A surface crowded with carboxylates poses a chemical problem for any binder: its charges are well solvated by water, and each polar group that a partner buries needs something in return. The site considered here, on a DUF7716 domain-containing protein from Bacillota, mixed acidic loops with a few aromatic and aliphatic side chains. The binder was a nanobody, numbered sequentially along its chain. All structures and binding effects described here were predicted by computation, not measured.

Target sequence: MEKLIDLREVLVNVEKFSWEDSLFLPPTETWSLDTNCAILNTDDLDDEEEPRFAIDNNLKDALTIQDVQGVVMNIREQHPECTDDDLLKALLHYYQHDAFIVL

Starting nanobody: QVQLQESGGGLVQAGGSLRLSCAASGRRVSSRAMGWFRQAPGKEREFVAAISSNGDSTYDADSVKGRFAISRDNAKNTVYLQMNSLKPEDTAVYYCAADKSRRLDVDPEKVKYWGQGTQVTVSS

This is the structural model for those sequences.
Amino acid sequence: MEKLIDLREVLVNVEKFSWEDSLFLPPTETWSLDTNCAILNTDDLDDEEEPRFAIDNNLKDALTIQDVQGVVMNIREQHPECTDDDLLKALLHYYQHDAFIVL
Amino acid sequence: QVQLQESGGGLVQAGGSLRLSCAASGRRVSSRAMGWFRQAPGKEREFVAAISSNGDSTYDADSVKGRFAISRDNAKNTVYLQMNSLKPEDTAVYYCAADKSRRLDVDPEKVKYWGQGTQVTVSS
């Protein structure tokens, strides 16, 4: 079921989402743990097609769940006691640099 | 919704060089990590090299380190594998790979899109 969820929920529970899906976020660089986002599948879409749910909620394809799972796994290995804010910082770094954060 | 087409394979003597190309088309191909895997007869498909979606990060298998170089041209949605100092053990079908992600997973079971493969044969 397509729905809006908080970015915190995605980061904290990333293993529960399908690696085949994509994380859609608002088209801004200032994301927070309370940012509303959606997890949507794009496998059946044409080159220029966007999911209707994303259009209706002004969301853009930002990262795959596979990306997010890798980010969370990586930061937890470096800092097993990482906080929700640490997860967010790691995600933002990865989004900007195509590379995992190094603590 | 992503199509990959490899080219550049062939027969080459040990010590020689080849350059493989992979043209990508489809949804958001410039935002995807790409790379190469290979499969020798009777063996499992193994990771060779990958390049991140923006081209700034590359990584490769230890067996090819220093000999192969991966690059991409996002204006053409094409990834290249320059293979130098080729050895008979490099003989394999080379597969172009792409994923939705910004970094390509080294586990082939996590890779979403594959080309049809191009044969590279290195004679002694």

In the starting model, the binder's CDR1 arginines faced the target's Glu50 and Asp61, CDR2 met the target's Asp98, and CDR3 stretched from its Glu20 to its Tyr94 and Phe100. Each trial mutated the working design, the best nanobody so far, and its mutations were carried forward only if they improved on it.

The first trial changed Ser52 to Met in CDR2 and Arg102 to Leu in CDR3. Predicted affinity fell below that of the working design. Ser52 had rested against the target's Asp98, while Arg102 had formed a salt bridge with that residue and lain along the target's Tyr94 and Tyr95. The variant could not be placed reliably. Leucine cannot pair with a carboxylate, a plausible cost, though Met52 may also have contributed.

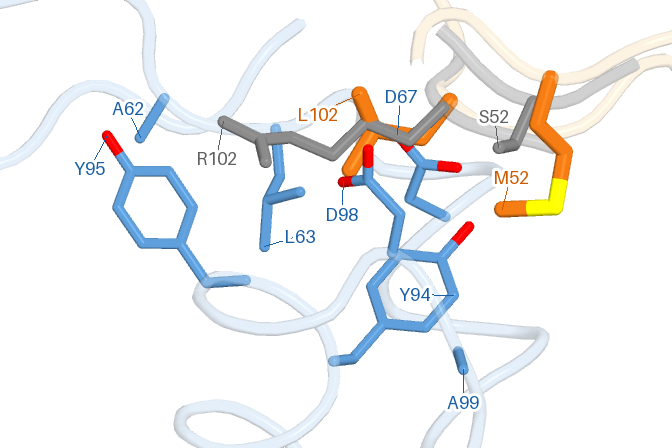
Arg102 to Leu and Ser52 to Met near the target's Tyr94, Tyr95 and Asp98, with old side chains gray, new ones orange and target residues blue. Here and below, any dashes link polar atoms that lie close in one sampled model; a bond that most other predictions lack is treated as absent in the text.

The second trial combined Arg27 to Asn in CDR1, Asn54 to Lys in CDR2 and Glu109 to Phe in CDR3. The modelled complex bound about as tightly as the working design. Asn27 kept contact with the target's Asp47 but gave up the salt bridges to its Glu50 and Asp61. Lys54 touched the target's Asp98 without hydrogen bonding, and Phe109, like the glutamate, only grazed the target's Trp19. New hydrogen bonds from the binder's Lys100 may have offset the losses.

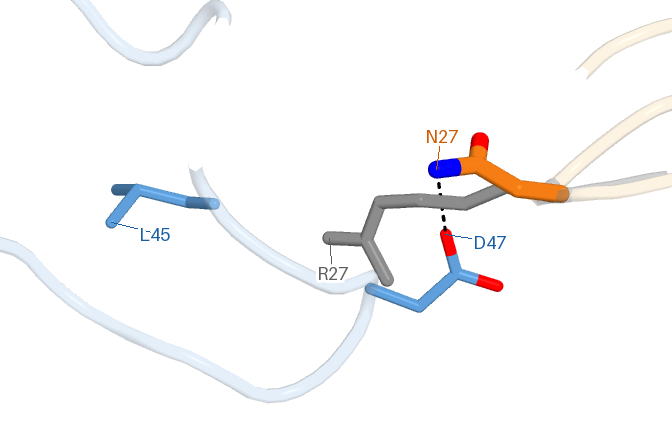
Arg27 to Asn beside the target's Leu45 and Asp47, with the old binder laid onto the new pose.

The third trial changed Asp56 to Gly in CDR2, with Lys100 to Leu and Asp105 to Pro in CDR3. Together, these were predicted to favor binding. Lys100 had formed a salt bridge with the target's Asp43, whereas Leu100 only brushed its Gln66. Neither Gly56 nor Pro105 made a lasting contact, although the binder's Lys112 gained a hydrogen bond to the backbone of the target's Glu20. Removing two carboxylates may have eased repulsion from the acidic surface. All three mutations entered the working design.

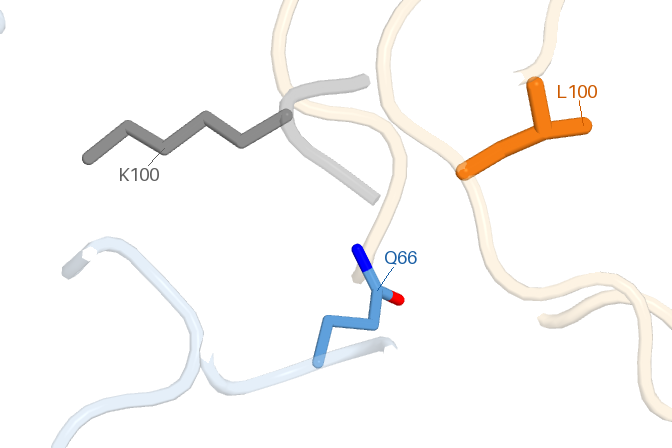
Lys100 to Leu near the target's Gln66, with the old binder laid onto the new pose.

The fourth trial changed only Ser52 to Thr. Owing to this mutation, the predicted complex weakened. Ser52 now hydrogen bonded to the target's Asp98, but threonine scarcely reached it, and the neighboring Ser53 lost a hydrogen bond to it too. The added methyl group probably disturbed a closely fitted turn.

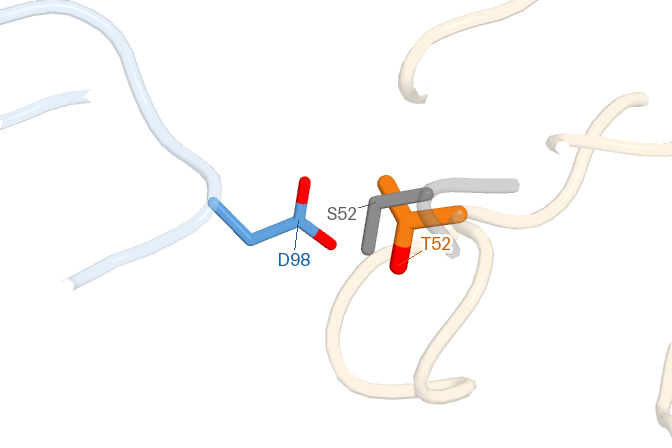
Ser52 to Thr beside the target's Asp98.

The fifth trial paired Asn54 to Asp with Arg103 to Ile in CDR3. The variant's computed affinity dropped. Asp54 lost the asparagine's contact with the target's Asp98, as might be expected of like charges. Arg103 had by now settled against the target's Gly70, Met73 and Phe100, with a salt bridge to its Glu77. Isoleucine lost that bridge but lay against the target's Gly70, Tyr94 and Phe100. Either mutation could have been responsible.

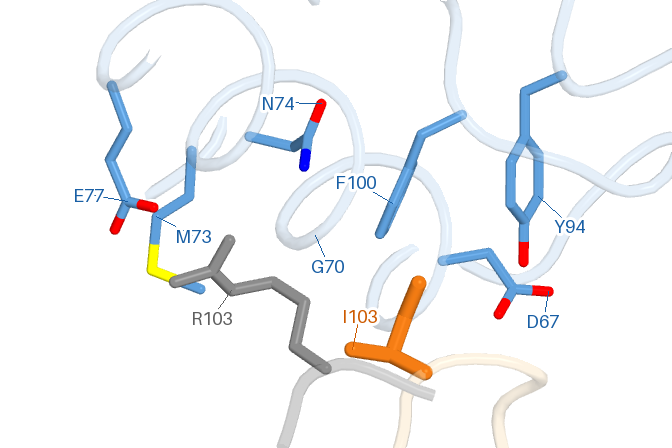
Arg103 to Ile among the target's Gly70, Met73, Glu77, Tyr94 and Phe100.

The sixth trial changed Ser53 to Asp in CDR2 and Lys112 to Leu in CDR3. The complex was predicted to bind far less tightly, and no dependable pose emerged. Ser53 had hydrogen bonded to the target's Asp98, while Lys112 had lain against its Trp19 and Glu20 and paired with its Asp43. Adding a negative charge and removing a positive one probably both suited this surface poorly.

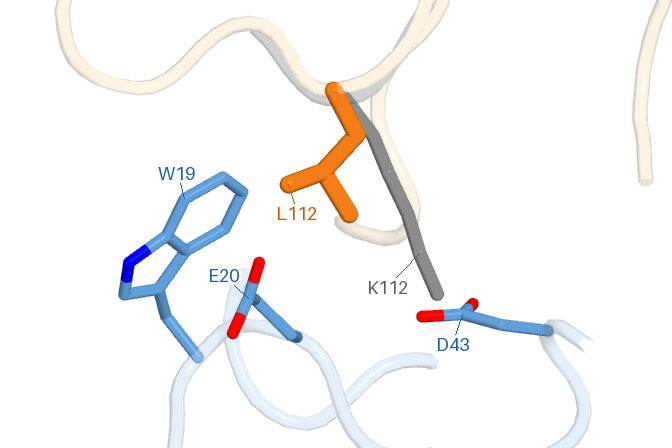
Lys112 to Leu near the target's Trp19, Glu20 and Asp43, with the variant laid onto the earlier design's pose.

The seventh trial combined Arg28 to Lys in CDR1 with Ser101 to Phe in CDR3. In the prediction, the pair strongly disfavored binding. Arg28 had formed a salt bridge with the target's Asp61, and Ser101 had sat against its Gln66. Lysine kept the charge, so crowding by the phenyl ring was the likelier problem, but the variant's placement was too uncertain to tell.

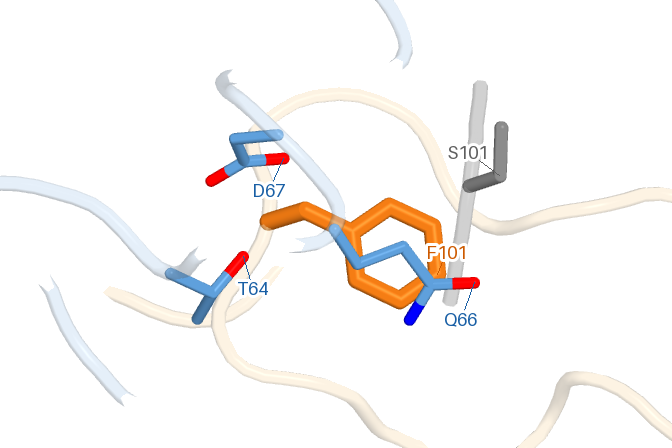
Ser101 to Phe near the target's Thr64, Gln66 and Asp67, with the variant laid onto the earlier design's pose.

The eighth trial changed Ser53 to Gly. With this mutation, the modelled complex strengthened. The serine hydroxyl's hydrogen bond to the target's Asp98 disappeared, while the backbone hydrogen bond remained. The contacts did not explain the gain, though glycine may have let the turn sit with less strain. Gly53 was carried forward.

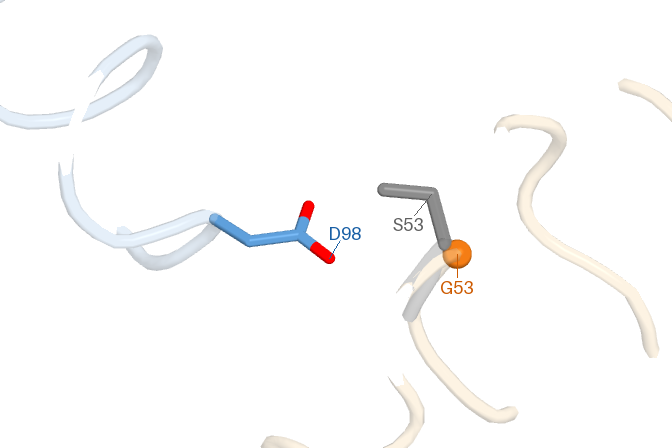
Ser53 to Gly beside the target's Asp98.

The ninth trial changed Ser52 to Asn, Arg103 to Pro and, also in CDR3, Val111 to Tyr. Predicted affinity sank far below that of the working design, with no credible pose. Val111 had been marginal to the target's Trp19, but the other mutations removed a hydroxyl bonded to its Asp98 and a long side chain spanning its Gly70, Glu77 and Phe100. Proline may also have distorted the loop.

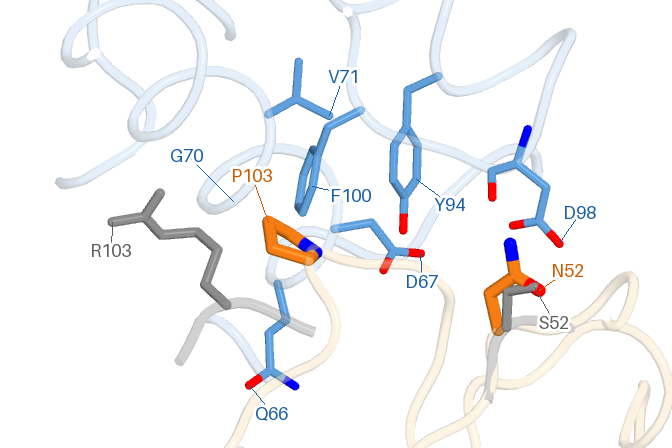
Arg103 to Pro and Ser52 to Asn near the target's Gly70, Tyr94, Asp98 and Phe100, with the variant laid onto the earlier design's pose.

The tenth trial changed Gly55 to Met in CDR2. The computed complex bound much less tightly. Glycine had made no stable contact, whereas methionine pressed against the target's His97 and Asp98. Meanwhile, the binder's Arg103 lost its hold on the target's Gly70, Glu77 and Phe100. A new contact in one loop had apparently displaced more valuable ones in another.

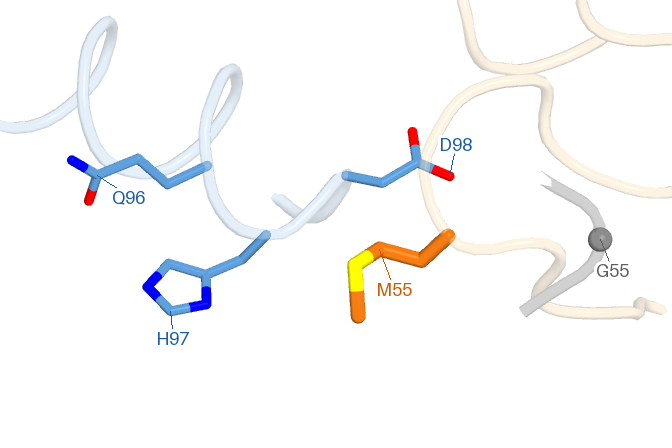
Gly55 to Met beside the target's His97 and Asp98, with the old binder laid onto the new pose.

The eleventh trial changed Asp99 to Thr and Arg103 to Phe, both in CDR3. Together, they appeared to favor binding in the model. Thr99, like the aspartate, only skimmed the target's Gln66. Phe103 gave up the salt bridge to the target's Glu77 and settled against its Tyr94, Asp98 and Phe100. The pose shifted, bringing the binder's Leu100 onto the target's Trp19 while Ser52 and Asn54 lost hydrogen bonds to the target's Asp98. Aromatic packing and reduced negative charge could each have helped, and both mutations were kept.

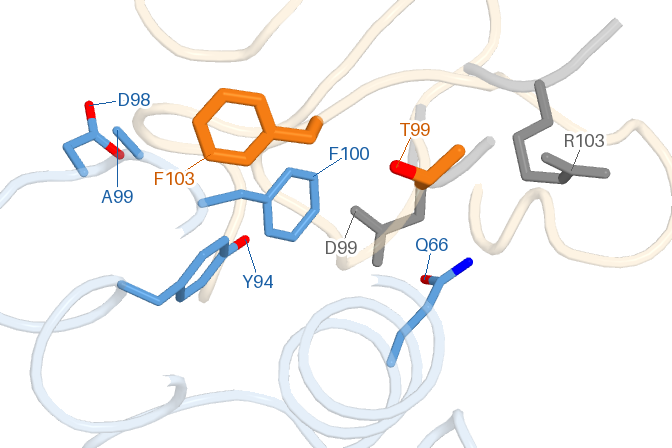
Arg103 to Phe and Asp99 to Thr near the target's Gln66, Tyr94, Asp98 and Phe100, with the old binder laid onto the new pose.

The twelfth trial combined Ser31 to Arg in CDR1 with Leu104 to Ile and Pro108 to Glu in CDR3. The predicted complex held about as well as before. None of the old residues had engaged the target, and among the new ones only Arg31 came near it, at Ala62. The added positive charge found no acidic partner, and the working design stayed unchanged.

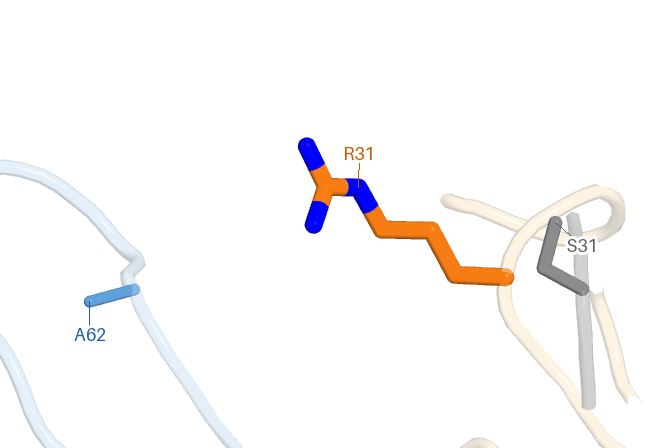
Ser31 to Arg near the target's Ala62.

The thirteenth trial changed Arg27 to Lys, Asn54 to Asp and Thr99 to Ser. Expected affinity fell. Lys27 still reached the target's Thr42 and Asp47, but lacked the arginine's salt bridge to its Asp61 and hydrogen bonds to the backbone of its Asp46 and Glu49. Asp54 again lost contact with the target's Asp98. Ser99 gained a hydrogen bond to the target's Gln66, but the backbones of the binder's Leu100 and Ser101 lost theirs. Since Asn27 had been tolerated in an earlier combination, the lost arginine was not necessarily the cause.

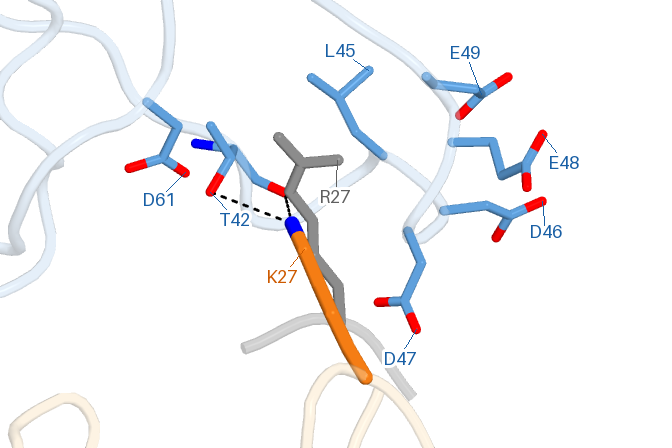
Arg27 to Lys among the target's Thr42, Asp46, Asp47, Glu49 and Asp61.

The fourteenth trial changed Leu100 to Pro, Ser101 to Thr and Lys110 to Arg, all in CDR3. The modelled complex bound far less tightly. Pro100 kept contact with the target's Thr64 but left its Trp19 and Glu20. Positions 100 and 101 both lost backbone hydrogen bonds to the target's Gln66, which proline, lacking an amide hydrogen, cannot donate. Arg110 reproduced the lysine's contacts with the target's Trp19 and Gln66, so the damage probably arose in the other two positions.

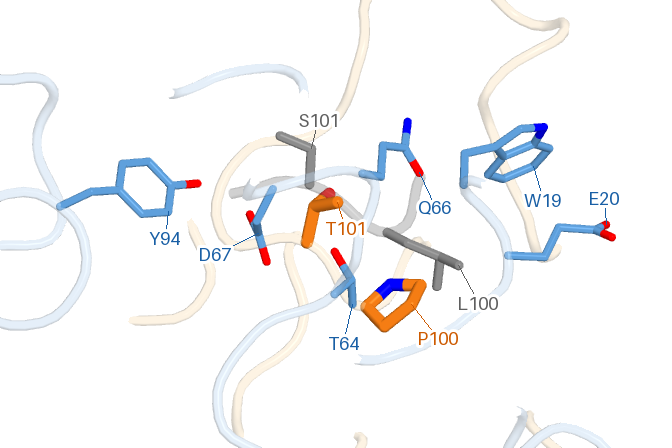
Leu100 to Pro and Ser101 to Thr near the target's Trp19, Glu20, Thr64 and Gln66.

The fifteenth trial paired Pro108 to Glu with Val111 to Tyr. These mutations were predicted to disfavor binding. Position 108 stayed clear of the target, and tyrosine, like valine, hardly met its Trp19. The binder's Asn54 lost a hydrogen bond to the target's Asp98, but the local contacts offered no explanation.

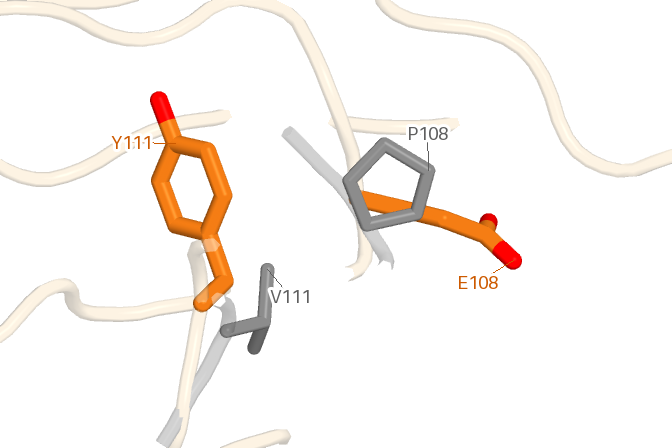
Val111 to Tyr and Pro108 to Glu, with no target residue close enough to be drawn.

The sixteenth trial changed Ser101 to Thr alone. Owing to this mutation, the computed complex weakened sharply. Threonine touched the target's Gln66 and Asp67 but lost the backbone hydrogen bond to Gln66, and the binder's Leu100 came away from the target's Trp19 and Glu20. A single methyl group thus sufficed for a large predicted loss, suggesting a tight space that also fitted the earlier result with Phe101.

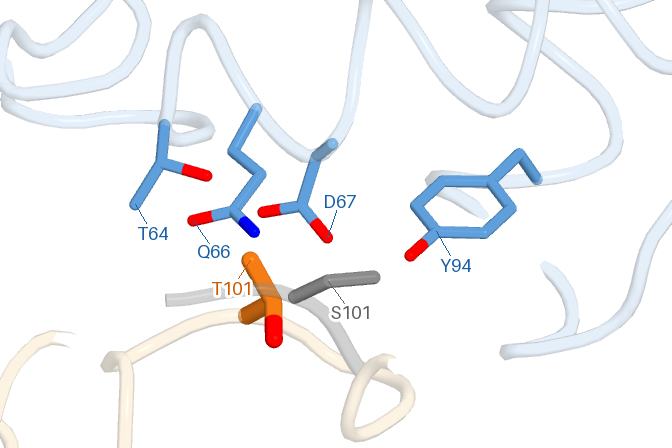
Ser101 to Thr among the target's Thr64, Gln66, Asp67 and Tyr94.

The seventeenth trial combined Leu104 to Ile, Pro108 to Glu and Val111 to Tyr. Predicted affinity rose above that of the working design. The mutated positions remained at or beyond the edge of the interface, but the binder's Phe103 left the target's Asp98 and gained contact with its Gln66, Asp67 and Gly70. Only Ile104 distinguished this variant from the fifteenth, so it mattered in this setting, perhaps by reshaping the loop, although it had brought no evident gain in the twelfth trial's combination. All three mutations were kept.

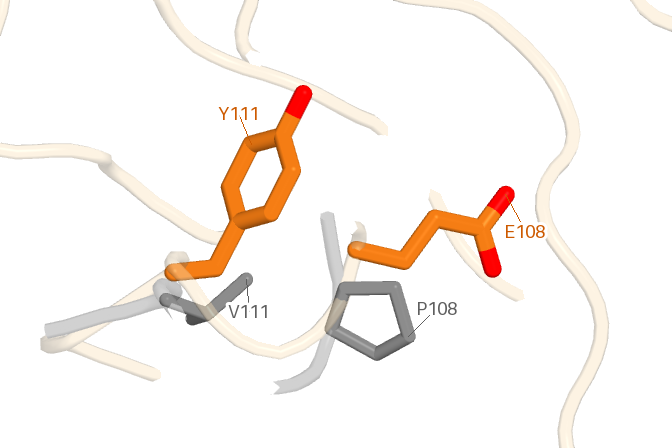
Val111 to Tyr and Pro108 to Glu, shown without target residues because none lay close enough.

This was the best design overall, with a confidently modelled interface and predicted binding far better than at the start. It carried Gly53, Gly56, Thr99, Leu100, Phe103, Ile104, Pro105, Glu108 and Tyr111.

Final nanobody: QVQLQESGGGLVQAGGSLRLSCAASGRRVSSRAMGWFRQAPGKEREFVAAISGNGGSTYDADSVKGRFAISRDNAKNTVYLQMNSLKPEDTAVYYCAATLSRFIPVDEEKYKYWGQGTQVTVSS

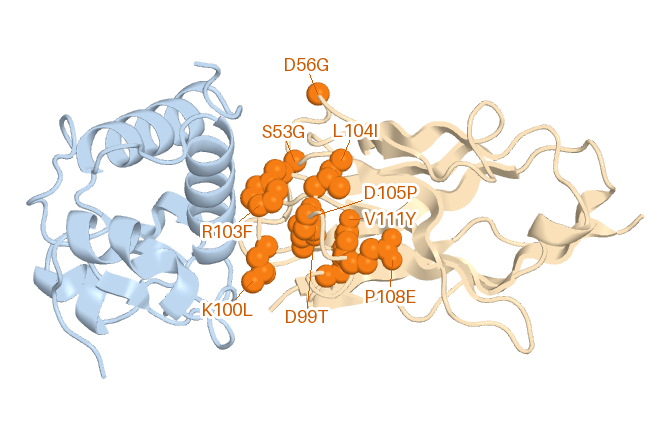
The whole final complex, with the target pale blue, the binder pale orange and side chains that differ from the start as orange spheres.

The predictions favored a binder with a closely fitted CDR3 flanked by positive charges. At its center were a leucine at 100 against the target's Trp19 and Thr64, a small serine at 101, and backbone hydrogen bonds from both to the target's Gln66. An aromatic ring at 103 lay against the target's Tyr94 and Phe100. Around this core, the binder's Arg102 paired with the target's Asp98, Lys112 with its Glu20 and Asp43, and Arg27 and Arg28 with its Asp61, although none of these charges was tested alone. In CDR2, the models preferred small residues: serine at 52 and glycine at 53 and 55.

The predictions argued against extra bulk at binder positions 52, 55 and 101. Variants that put aspartate at 53 or 54, facing the target's Asp98, or proline at 100 or 103 also fared poorly, though always alongside other mutations. Positions outside the interface were best judged in combination, since their predicted effects depended on their neighbors.